# Mutations in an antibody Fv against a Bacteroidota peptidyl-prolyl cis-trans isomerase

Target isomerase: MTESGSGLRYMIYEEGNGLTAKKGILATINYSIKVITGDIVYSSRQDGPLTFIVGKGEVISGLEEGILLLNVGDKAKFIIPSHLAYGLVGDGNLIPAKTTLIYDIELLNLKQPN

Starting Fv: VH: DVQLQESGPSLVKPSQTLSLTCSVTGDSRTMRIWSWIRKFPGNRLEYMGFVVNKEFTSYNPSLKSRISITRDTSKNQYYLDLNSVTTEDTATYYCANGPPQYWGQGTLVTVSA VL: DIVLTQSPATLSVTPGNSVSLSCRASQSVSVMLHWYQQKSHESPRLLIKYTKYRVSGIPSRFSGSGSGTDFTLSINSVETEDFGMYFCQQDHGQGSTFGGGTKLEIK

Co-folded model of the target and the binder:
Amino acid sequence: MTESGSGLRYMIYEEGNGLTAKKGILATINYSIKVITGDIVYSSRQDGPLTFIVGKGEVISGLEEGILLLNVGDKAKFIIPSHLAYGLVGDGNLIPAKTTLIYDIELLNLKQPN
Amino acid sequence: DVQLQESGPSLVKPSQTLSLTCSVTGDSRTMRIWSWIRKFPGNRLEYMGFVVNKEFTSYNPSLKSRISITRDTSKNQYYLDLNSVTTEDTATYYCANGPPQYWGQGTLVTVSA
Amino acid sequence: DIVLTQSPATLSVTPGNSVSLSCRASQSVSVMLHWYQQKSHESPRLLIKYTKYRVSGIPSRFSGSGSGTDFTLSINSVETEDFGMYFCQQDHGQGSTFGGGTKLEIK
Repeated sequence: MTESGSGLRYMIYEEGNGLTAKKGILATINYSIKVITGDIVYSSRQDGPLTFIVGKGEVISGLEEGILLLNVGDKAKFIIPSHLAYGLVGDGNLIPAKTTLIYDIELLNLKQPN
Repeated sequence: DVQLQESGPSLVKPSQTLSLTCSVTGDSRTMRIWSWIRKFPGNRLEYMGFVVNKEFTSYNPSLKSRISITRDTSKNQYYLDLNSVTTEDTATYYCANGPPQYWGQGTLVTVSA
Repeated sequence: DIVLTQSPATLSVTPGNSVSLSCRASQSVSVMLHWYQQKSHESPRLLIKYTKYRVSGIPSRFSGSGSGTDFTLSINSVETEDFGMYFCQQDHGQGSTFGGGTKLEIK
């Protein structure tokens, strides 16, 4: 795995050949999220893929940084320390305070604005 | 839980602008992609484009010079403007949300002299 | 533009039998493929999103499969309310397109 200056760790384990993500683009991802010592707490398997605009704070900052490394078709794992995730409070649900997360991400699609 | 309703003229003359309104009721707070789709005679569907917010729109390239899709979140409405219409723009127009999952009832617009 | 070719154009079936509807893309659309039902005088109804995810409220007899260029909508034990038009839609890349449809009718 590679570590960035923010403390994000990542590995692209399957490479696509599509467009590279950038700020302002509409992204669609498959995901699974687990706490570092537990089972999957959230997954797109149940409700389908997530769509969001990159760089608008719609996802945790670790994913905002990580997705900029991906091309459409990539599959990657991110180890996201709590200061890049839900920090000292958790998400008020299944993610406790001060928790490191493992994101498994597939970047399915990108749409640029006009 | 969410309902969409198209409103606007049913008859438009060639060269004019077709303007439609989609009114949204119900809980739309998590909804993001607000689109227009039309169905031509003969059951052919065309995805016209969508708006997320004032900084993000996406239009079908075949319509890009003529189309505008805008949103007024304070009124829970979004709009279609299609300029310089011809008889080939005669279709049933749907507003829709999601991939889309939620659809309006559709409104037939006829372009005729 | 990515062209979606649906086959057959018309499919006649006796209720209780199972059917498969085909959608072929002119180039890979990954899993960005959705299926709709449209009955006479109604708006389209989303059945399956992203190839295989059945939308809430859609009967379990509907299922989707495929990836890339070849996609299938399966209806196990067709019921009388299932007759109508079925459309696929791709949403890969910058544009979105629909197939020409398959009419499902009573045999």

The site covers target strands 24–30, 51–53 and 108–111, a short helix at 44–47, and neighboring loops ending in the C-terminal N114. Heavy F50, V52 and F56 cover a hydrophobic patch around target L26 and I53. Light Y50 and Y53 meet target P49, while CDR-L3 hydrogen-bonds along target N109–Q112.

Binder residues are labeled heavy or light, unlabeled residues are the target's, and numbering is sequential along each chain. All structures and binding effects are model predictions, so experiments might show otherwise.

## Light D91→Q/H92→Y/G93→T

The light D91→Q/H92→Y/G93→T variant is expected to bind far more weakly than the starting Fv, which remains the working design. Originally, light D91 forms a salt bridge with K111, the backbones of light D91 and G93 hydrogen-bond to that strand, and light H92 only grazes the target. The variant cannot be placed reliably. Losing the charge or the glycine's flexibility may disrupt the loop, but the effects are not separated.

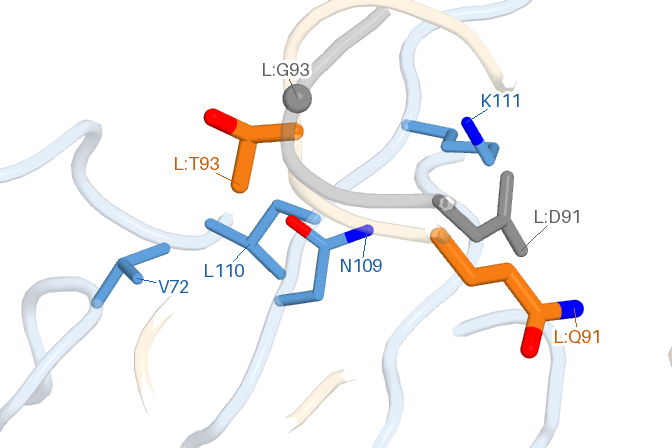
Light D91→Q/G93→T laid onto the earlier pose, with old side chains gray, new ones orange, and target V72, N109, L110 and K111 blue. These views use one predicted model apiece and draw its polar contacts as dashes; the text follows the consensus of the predictions, so the two can differ.

## Heavy F50→V

Heavy F50→V seems binding-neutral in the model and is not kept. Valine gives up the ring's packing on L26 and K111, and light G93 loses its hydrogen bond to K111. New contacts, from heavy N53 to E58 and heavy S58 to K111, may compensate.

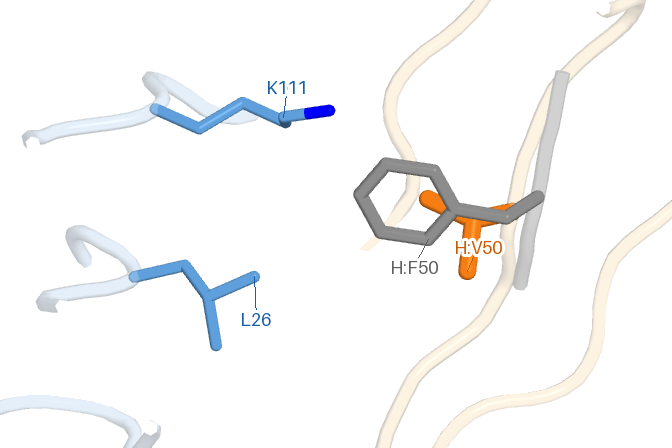
Heavy F50→V beside target L26 and K111.

## Heavy S58→A and light S30→P/Y50→W

The predicted consequence of heavy S58→A with light S30→P/Y50→W is weakened binding, and the set is dropped. The first two positions make little contact before or after. At light 50, tryptophan keeps P49 but trades T28 for G48. The larger ring may fit less well, although proline could also distort CDR-L1.

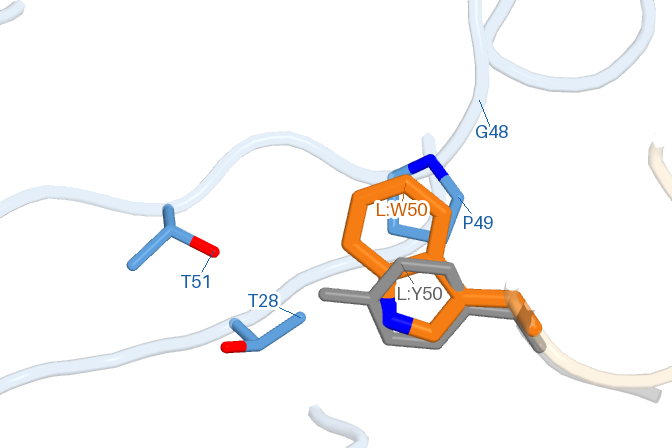
Light Y50→W with target T28, G48, P49 and T51.

## Heavy T57→Y

For predicted binding, heavy T57→Y is detrimental, so threonine stays. The backbone hydrogen bond with N114 persists, the ring adds packing on N114, and heavy R32 gains packing on E58. These contacts do not explain the decline.

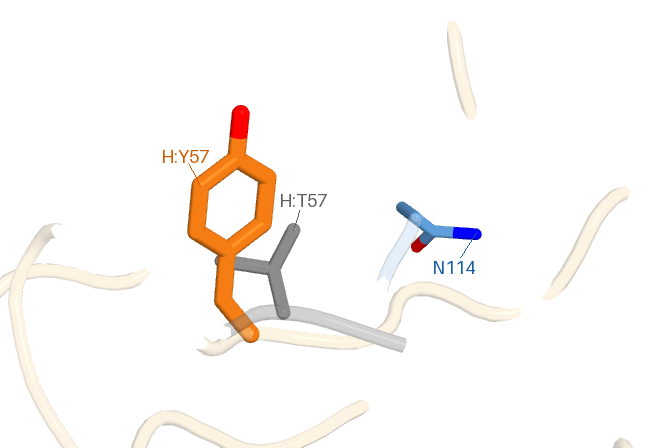
Heavy T57→Y next to target N114.

## Light H92→Y

Per the model, light H92→Y probably enhances recognition of the target, and it enters the working design. Histidine only brushes V72, L108 and N109, whereas tyrosine rests against V72. Its longer aromatic side chain plausibly reaches nonpolar surface that histidine leaves exposed. The first variant's loss therefore likely involves the mutations at light 91 or 93.

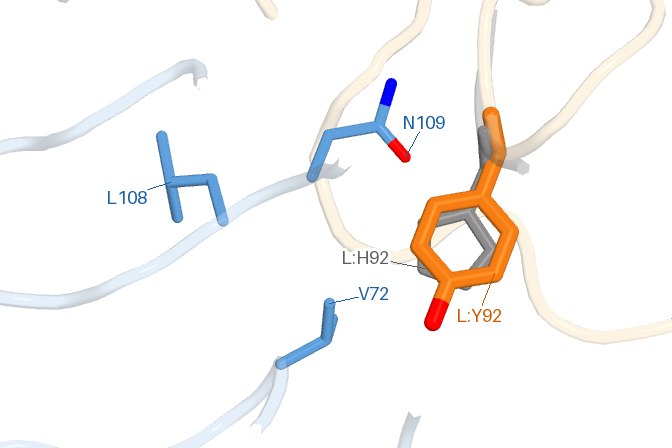
Light H92→Y with target V72, L108 and N109.

## Light Y92→R

The light Y92→R variant is predicted to bind more weakly than the working design, which keeps tyrosine. Arginine leaves V72 and only skims N109, and other light-chain contacts with L108, T28 and G48 disappear. A flexible, charged side chain appears to be a poor partner for the valine.

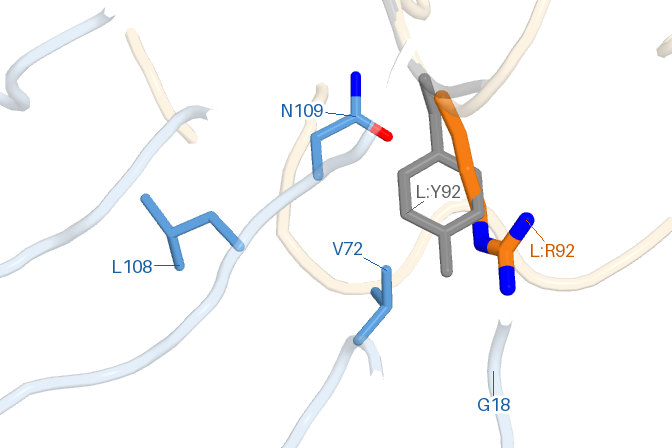
Light Y92→R with target G18, V72, L108 and N109.

## Light Y50→L

Light Y50→L seems to hurt modeled binding severely and is rejected. Tyrosine spans T28 and P49, but leucine reaches only P49. Light V31, M32 and Y53 also lose their packing on L108, T28 and G48, respectively, suggesting that the change unsettles the surrounding interface.

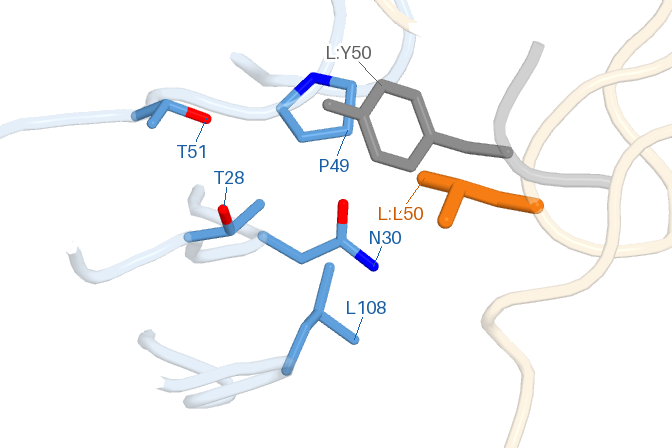
Light Y50→L among target T28, N30, P49, T51 and L108.

## Heavy R32→L/Y59→R and light Y50→I

The computed consequence of heavy R32→L/Y59→R with light Y50→I is roughly preserved binding, and the working design stands. Heavy L32 packs against T51 and F52, giving up arginine's salt bridge to E58 and hydrogen bond to the T51 backbone. Heavy R59 adds a hydrogen bond to N114. Light I50 holds P49 but loses T28, while light Y53 gains a hydrogen bond to N30. Gains and losses may cancel, so no single mutation can be called neutral.

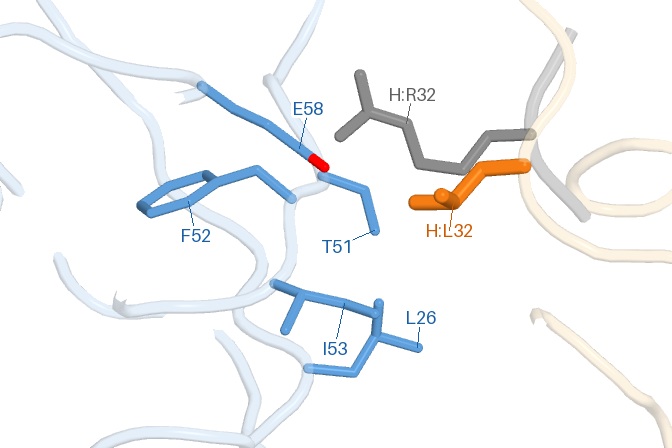
Heavy R32→L with target L26, T51, F52, I53 and E58.

## Light Y50→S

For modeled binding, light Y50→S is detrimental and is not adopted. Serine retains P49 but loses T28, presumably because it is too short to span both. It costs less than leucine does, so size alone does not account for this position's preferences.

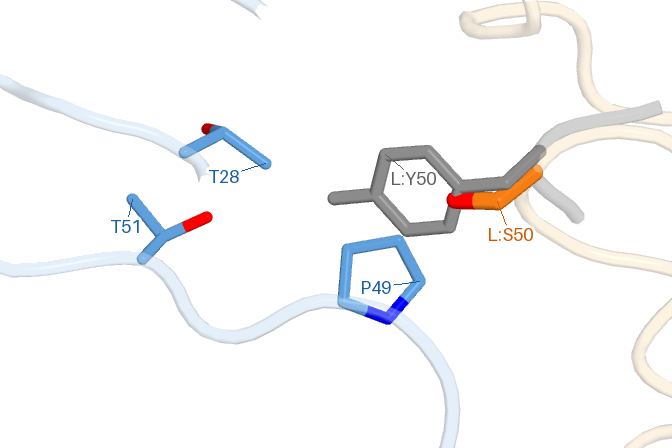
Light Y50→S beside target T28, P49 and T51.

## Heavy Y59→S

Per the model, heavy Y59→S probably leaves recognition intact; it is not carried forward. The backbone hydrogen bond to N114 survives and serine adds another, while heavy K64 loses contact with N114 and light Q94 with K111. The ring seems dispensable where the main chain makes the contact.

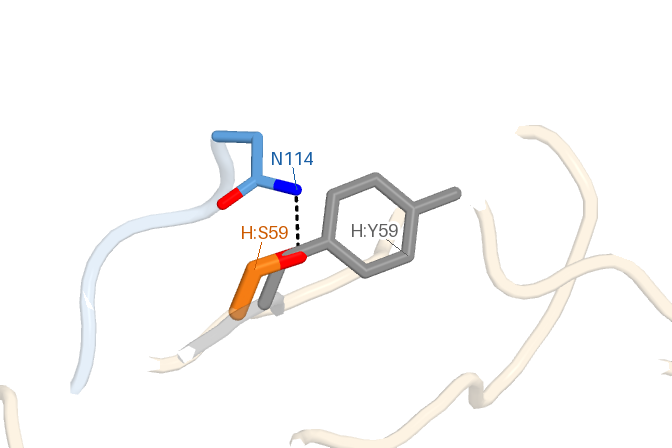
Heavy Y59→S next to target N114.

## Light Y50→G

The light Y50→G variant is expected to bind far more weakly than the working design and is discarded. Glycine holds neither T28 nor P49, and heavy F56 and K64 lose contact with K111 and N114, respectively. Removing the side chain probably leaves a gap and may loosen CDR-L2.

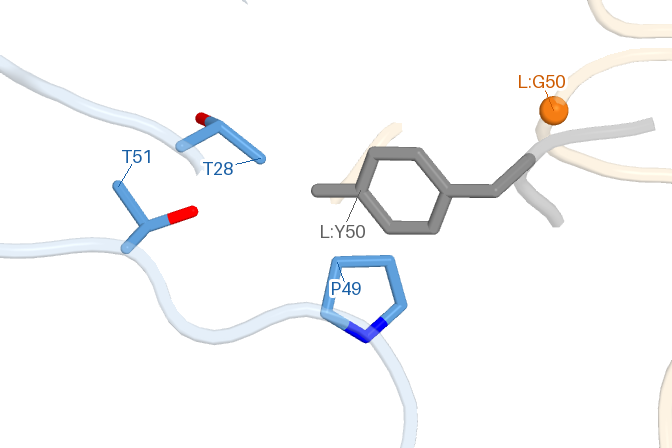
Light Y50→G beside target T28, P49 and T51.

## Heavy F50→L/N53→H and light G93→P

Heavy F50→L/N53→H with light G93→P seems to hurt predicted binding greatly, and none is kept. Heavy L50 retains K111 but loses L26, and heavy 53 goes from grazing I53 to hydrogen-bonding with E58. Light P93 lies against L19 and L110, without glycine's backbone bonds to N109 and K111. Light Y92 also leaves V72, and light Q94 loses its bond to Q112. Proline lacks an amide hydrogen and restricts the backbone, making it a plausible cause, though it is not tested alone.

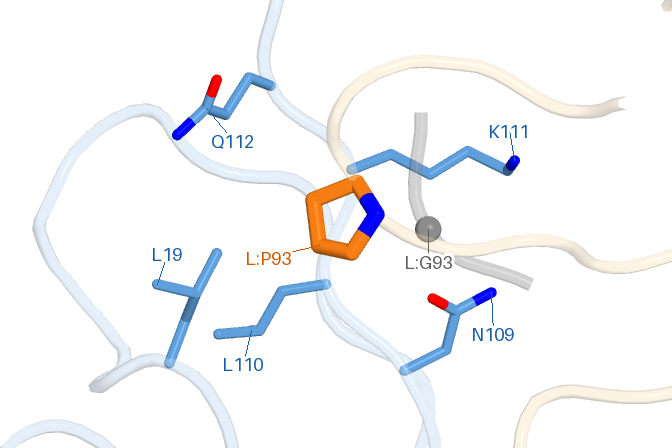
Light G93→P with target L19 and N109–Q112.

## Heavy R32→L/T57→K/S58→V

The predicted consequence of heavy R32→L/T57→K/S58→V is strengthened binding, and all three join the working design. Heavy L32 replaces arginine's contacts with T51, F52 and E58 by packing on T51 alone. Heavy K57 keeps the backbone bond with N114, and heavy V58 lightly brushes Q112–N114, where serine grazes only N114. The salt bridge from heavy E55 to target K56 is lost, as is some packing on K111. More nonpolar side chains may suit this surface, but the contacts do not clearly explain the gain or assign it to one mutation.

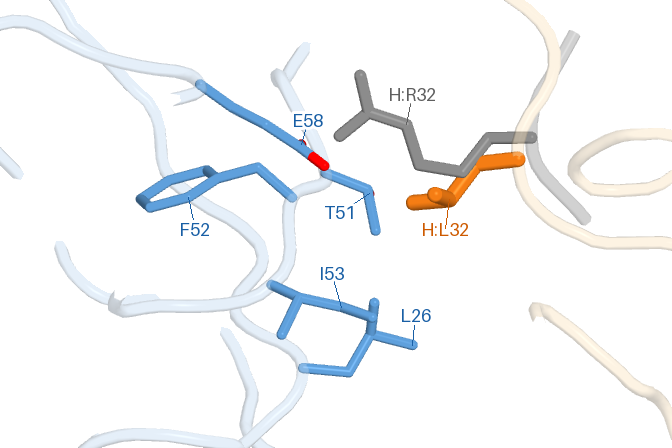
Heavy R32→L with target L26, T51, F52, I53 and E58.

## Light Q94→D

For computed binding, light Q94→D is about neutral, and glutamine stays. Glutamine packs against Q112 and hydrogen-bonds to its backbone, whereas the shorter aspartate makes no lasting contact. Either those interactions contribute little, or a new bond from heavy K64 to the N114 backbone offsets them.

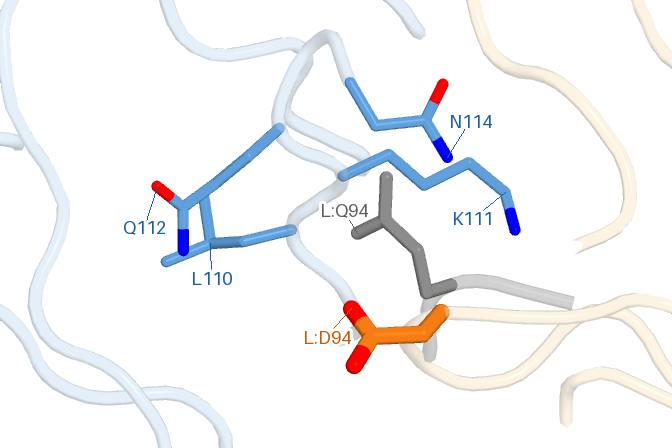
Light Q94→D with target L110, K111, Q112 and N114.

## Heavy L32→D and light S30→A/G95→Q

Per the model, heavy L32→D with light S30→A/G95→Q probably impairs recognition, so the working design is unchanged. Aspartate loses leucine's packing on T51, and light K49 loses its bond to the D47 backbone. Both mutated light positions remain marginal to the interface. A carboxylate near target E58 may be repelled, although that effect is not isolated.

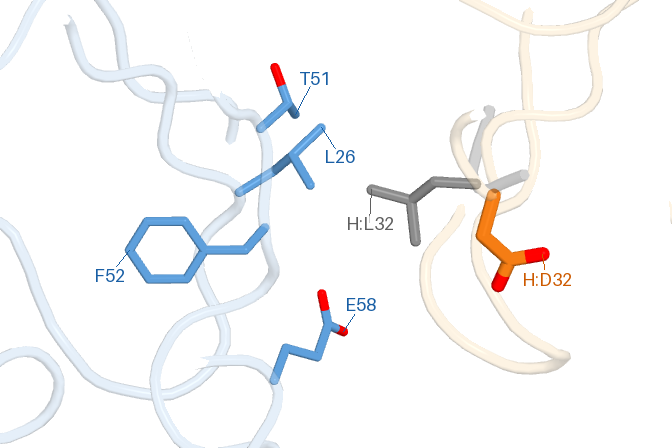
Heavy L32→D with target L26, T51, F52 and E58.

## Heavy F50→Y

The heavy F50→Y variant is predicted to bind on par with the working design and is not retained. Tyrosine loses L26 and only grazes K111, while heavy F56 leaves L26 and I53. In possible compensation, heavy V52 takes up L26, and heavy E55 meets I53 and regains its salt bridge with target K56.

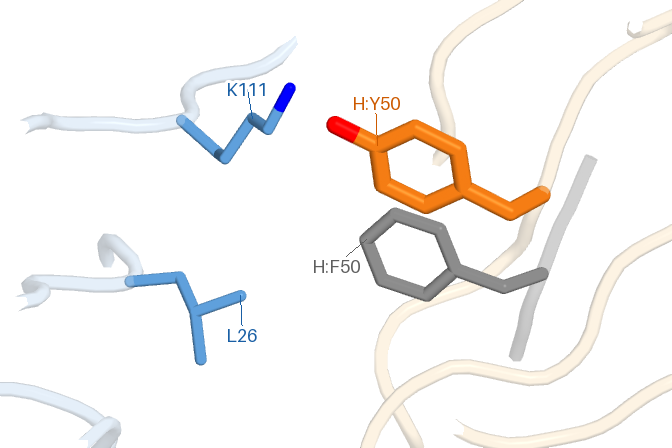
Heavy F50→Y beside target L26 and K111.

## Heavy N53→S and light M32→R/Y50→F

Heavy N53→S with light M32→R/Y50→F seems to hurt modeled binding severely and is rejected. Beforehand, heavy N53 scarcely reaches I53, light M32 lies against T28 and N109, and light Y50 spans T28 and P49. The variant's placement is too uncertain to assign contacts. Burying a charge in methionine's place could be costly, but the other mutations, including loss of the tyrosine hydroxyl, may contribute.

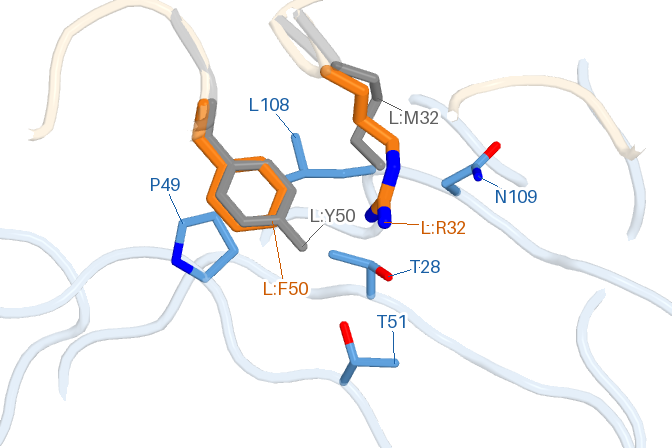
Light M32→R/Y50→F laid onto the earlier pose, with target T28, P49, T51, L108 and N109.

## Light S30→Y/K49→R/Y53→H

The computed consequence of light S30→Y/K49→R/Y53→H is greatly weakened binding, and the set is dropped. Light Y30 reaches N17, whereas serine brushes L108. Light R49 loses lysine's bond to the D47 backbone, and light H53 gives up packing on R45, G48 and P49, merely grazing N30. The new contact apparently cannot make up for a looser hold around the short helix.

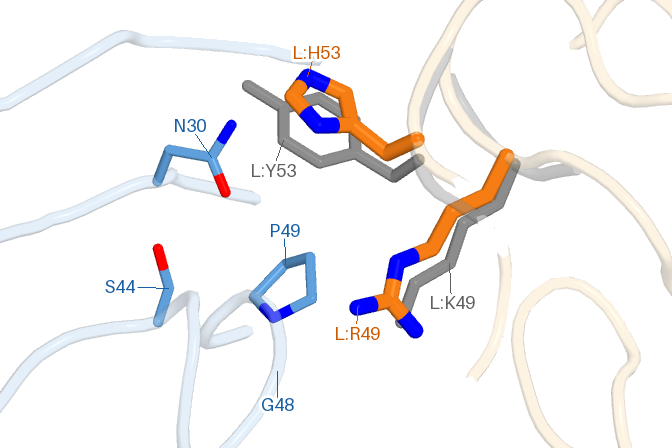
Light K49→R/Y53→H with the old binder laid onto the new pose, beside target N30, S44, G48 and P49.

## Final design and interface preferences

The best design combines light H92→Y with heavy R32→L/T57→K/S58→V. It is predicted to bind far better than the starting Fv, and its interface is modeled with confidence.

Final Fv: VH: DVQLQESGPSLVKPSQTLSLTCSVTGDSRTMLIWSWIRKFPGNRLEYMGFVVNKEFKVYNPSLKSRISITRDTSKNQYYLDLNSVTTEDTATYYCANGPPQYWGQGTLVTVSA VL: DIVLTQSPATLSVTPGNSVSLSCRASQSVSVMLHWYQQKSHESPRLLIKYTKYRVSGIPSRFSGSGSGTDFTLSINSVETEDFGMYFCQQDYGQGSTFGGGTKLEIK

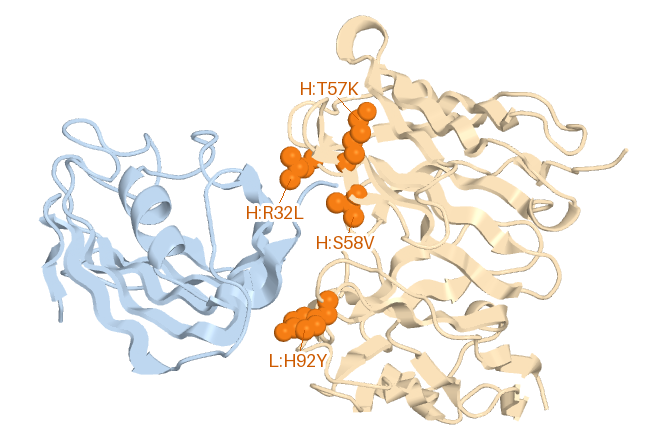
The whole final complex, with the target pale blue, the binder pale orange, and side chains that differ from the start as orange spheres.

On the light chain, the predictions favor tyrosine at 92 against V72 and tyrosine at 50 across T28 and P49. Combined mutations suggest, less directly, keeping light D91 for its salt bridge to K111, light G93 for backbone bonding, light M32 for packing on T28 and N109, and light K49 and Y53 beside the short helix.

On the heavy chain, hydrophobic residues at 50, 52 and 56 cover L26 and I53, although heavy 50 tolerates valine or tyrosine. Heavy 57 and 59 hold N114 through their backbones. Leucine at heavy 32, against T51, is favored in combination with heavy K57 and V58.

The predictions disfavor leucine, serine or glycine at light 50, arginine at light 92, and tyrosine at heavy 57. On the evidence of combined mutations only, they also argue against replacing light G93, placing arginine at light 32, or placing aspartate at heavy 32.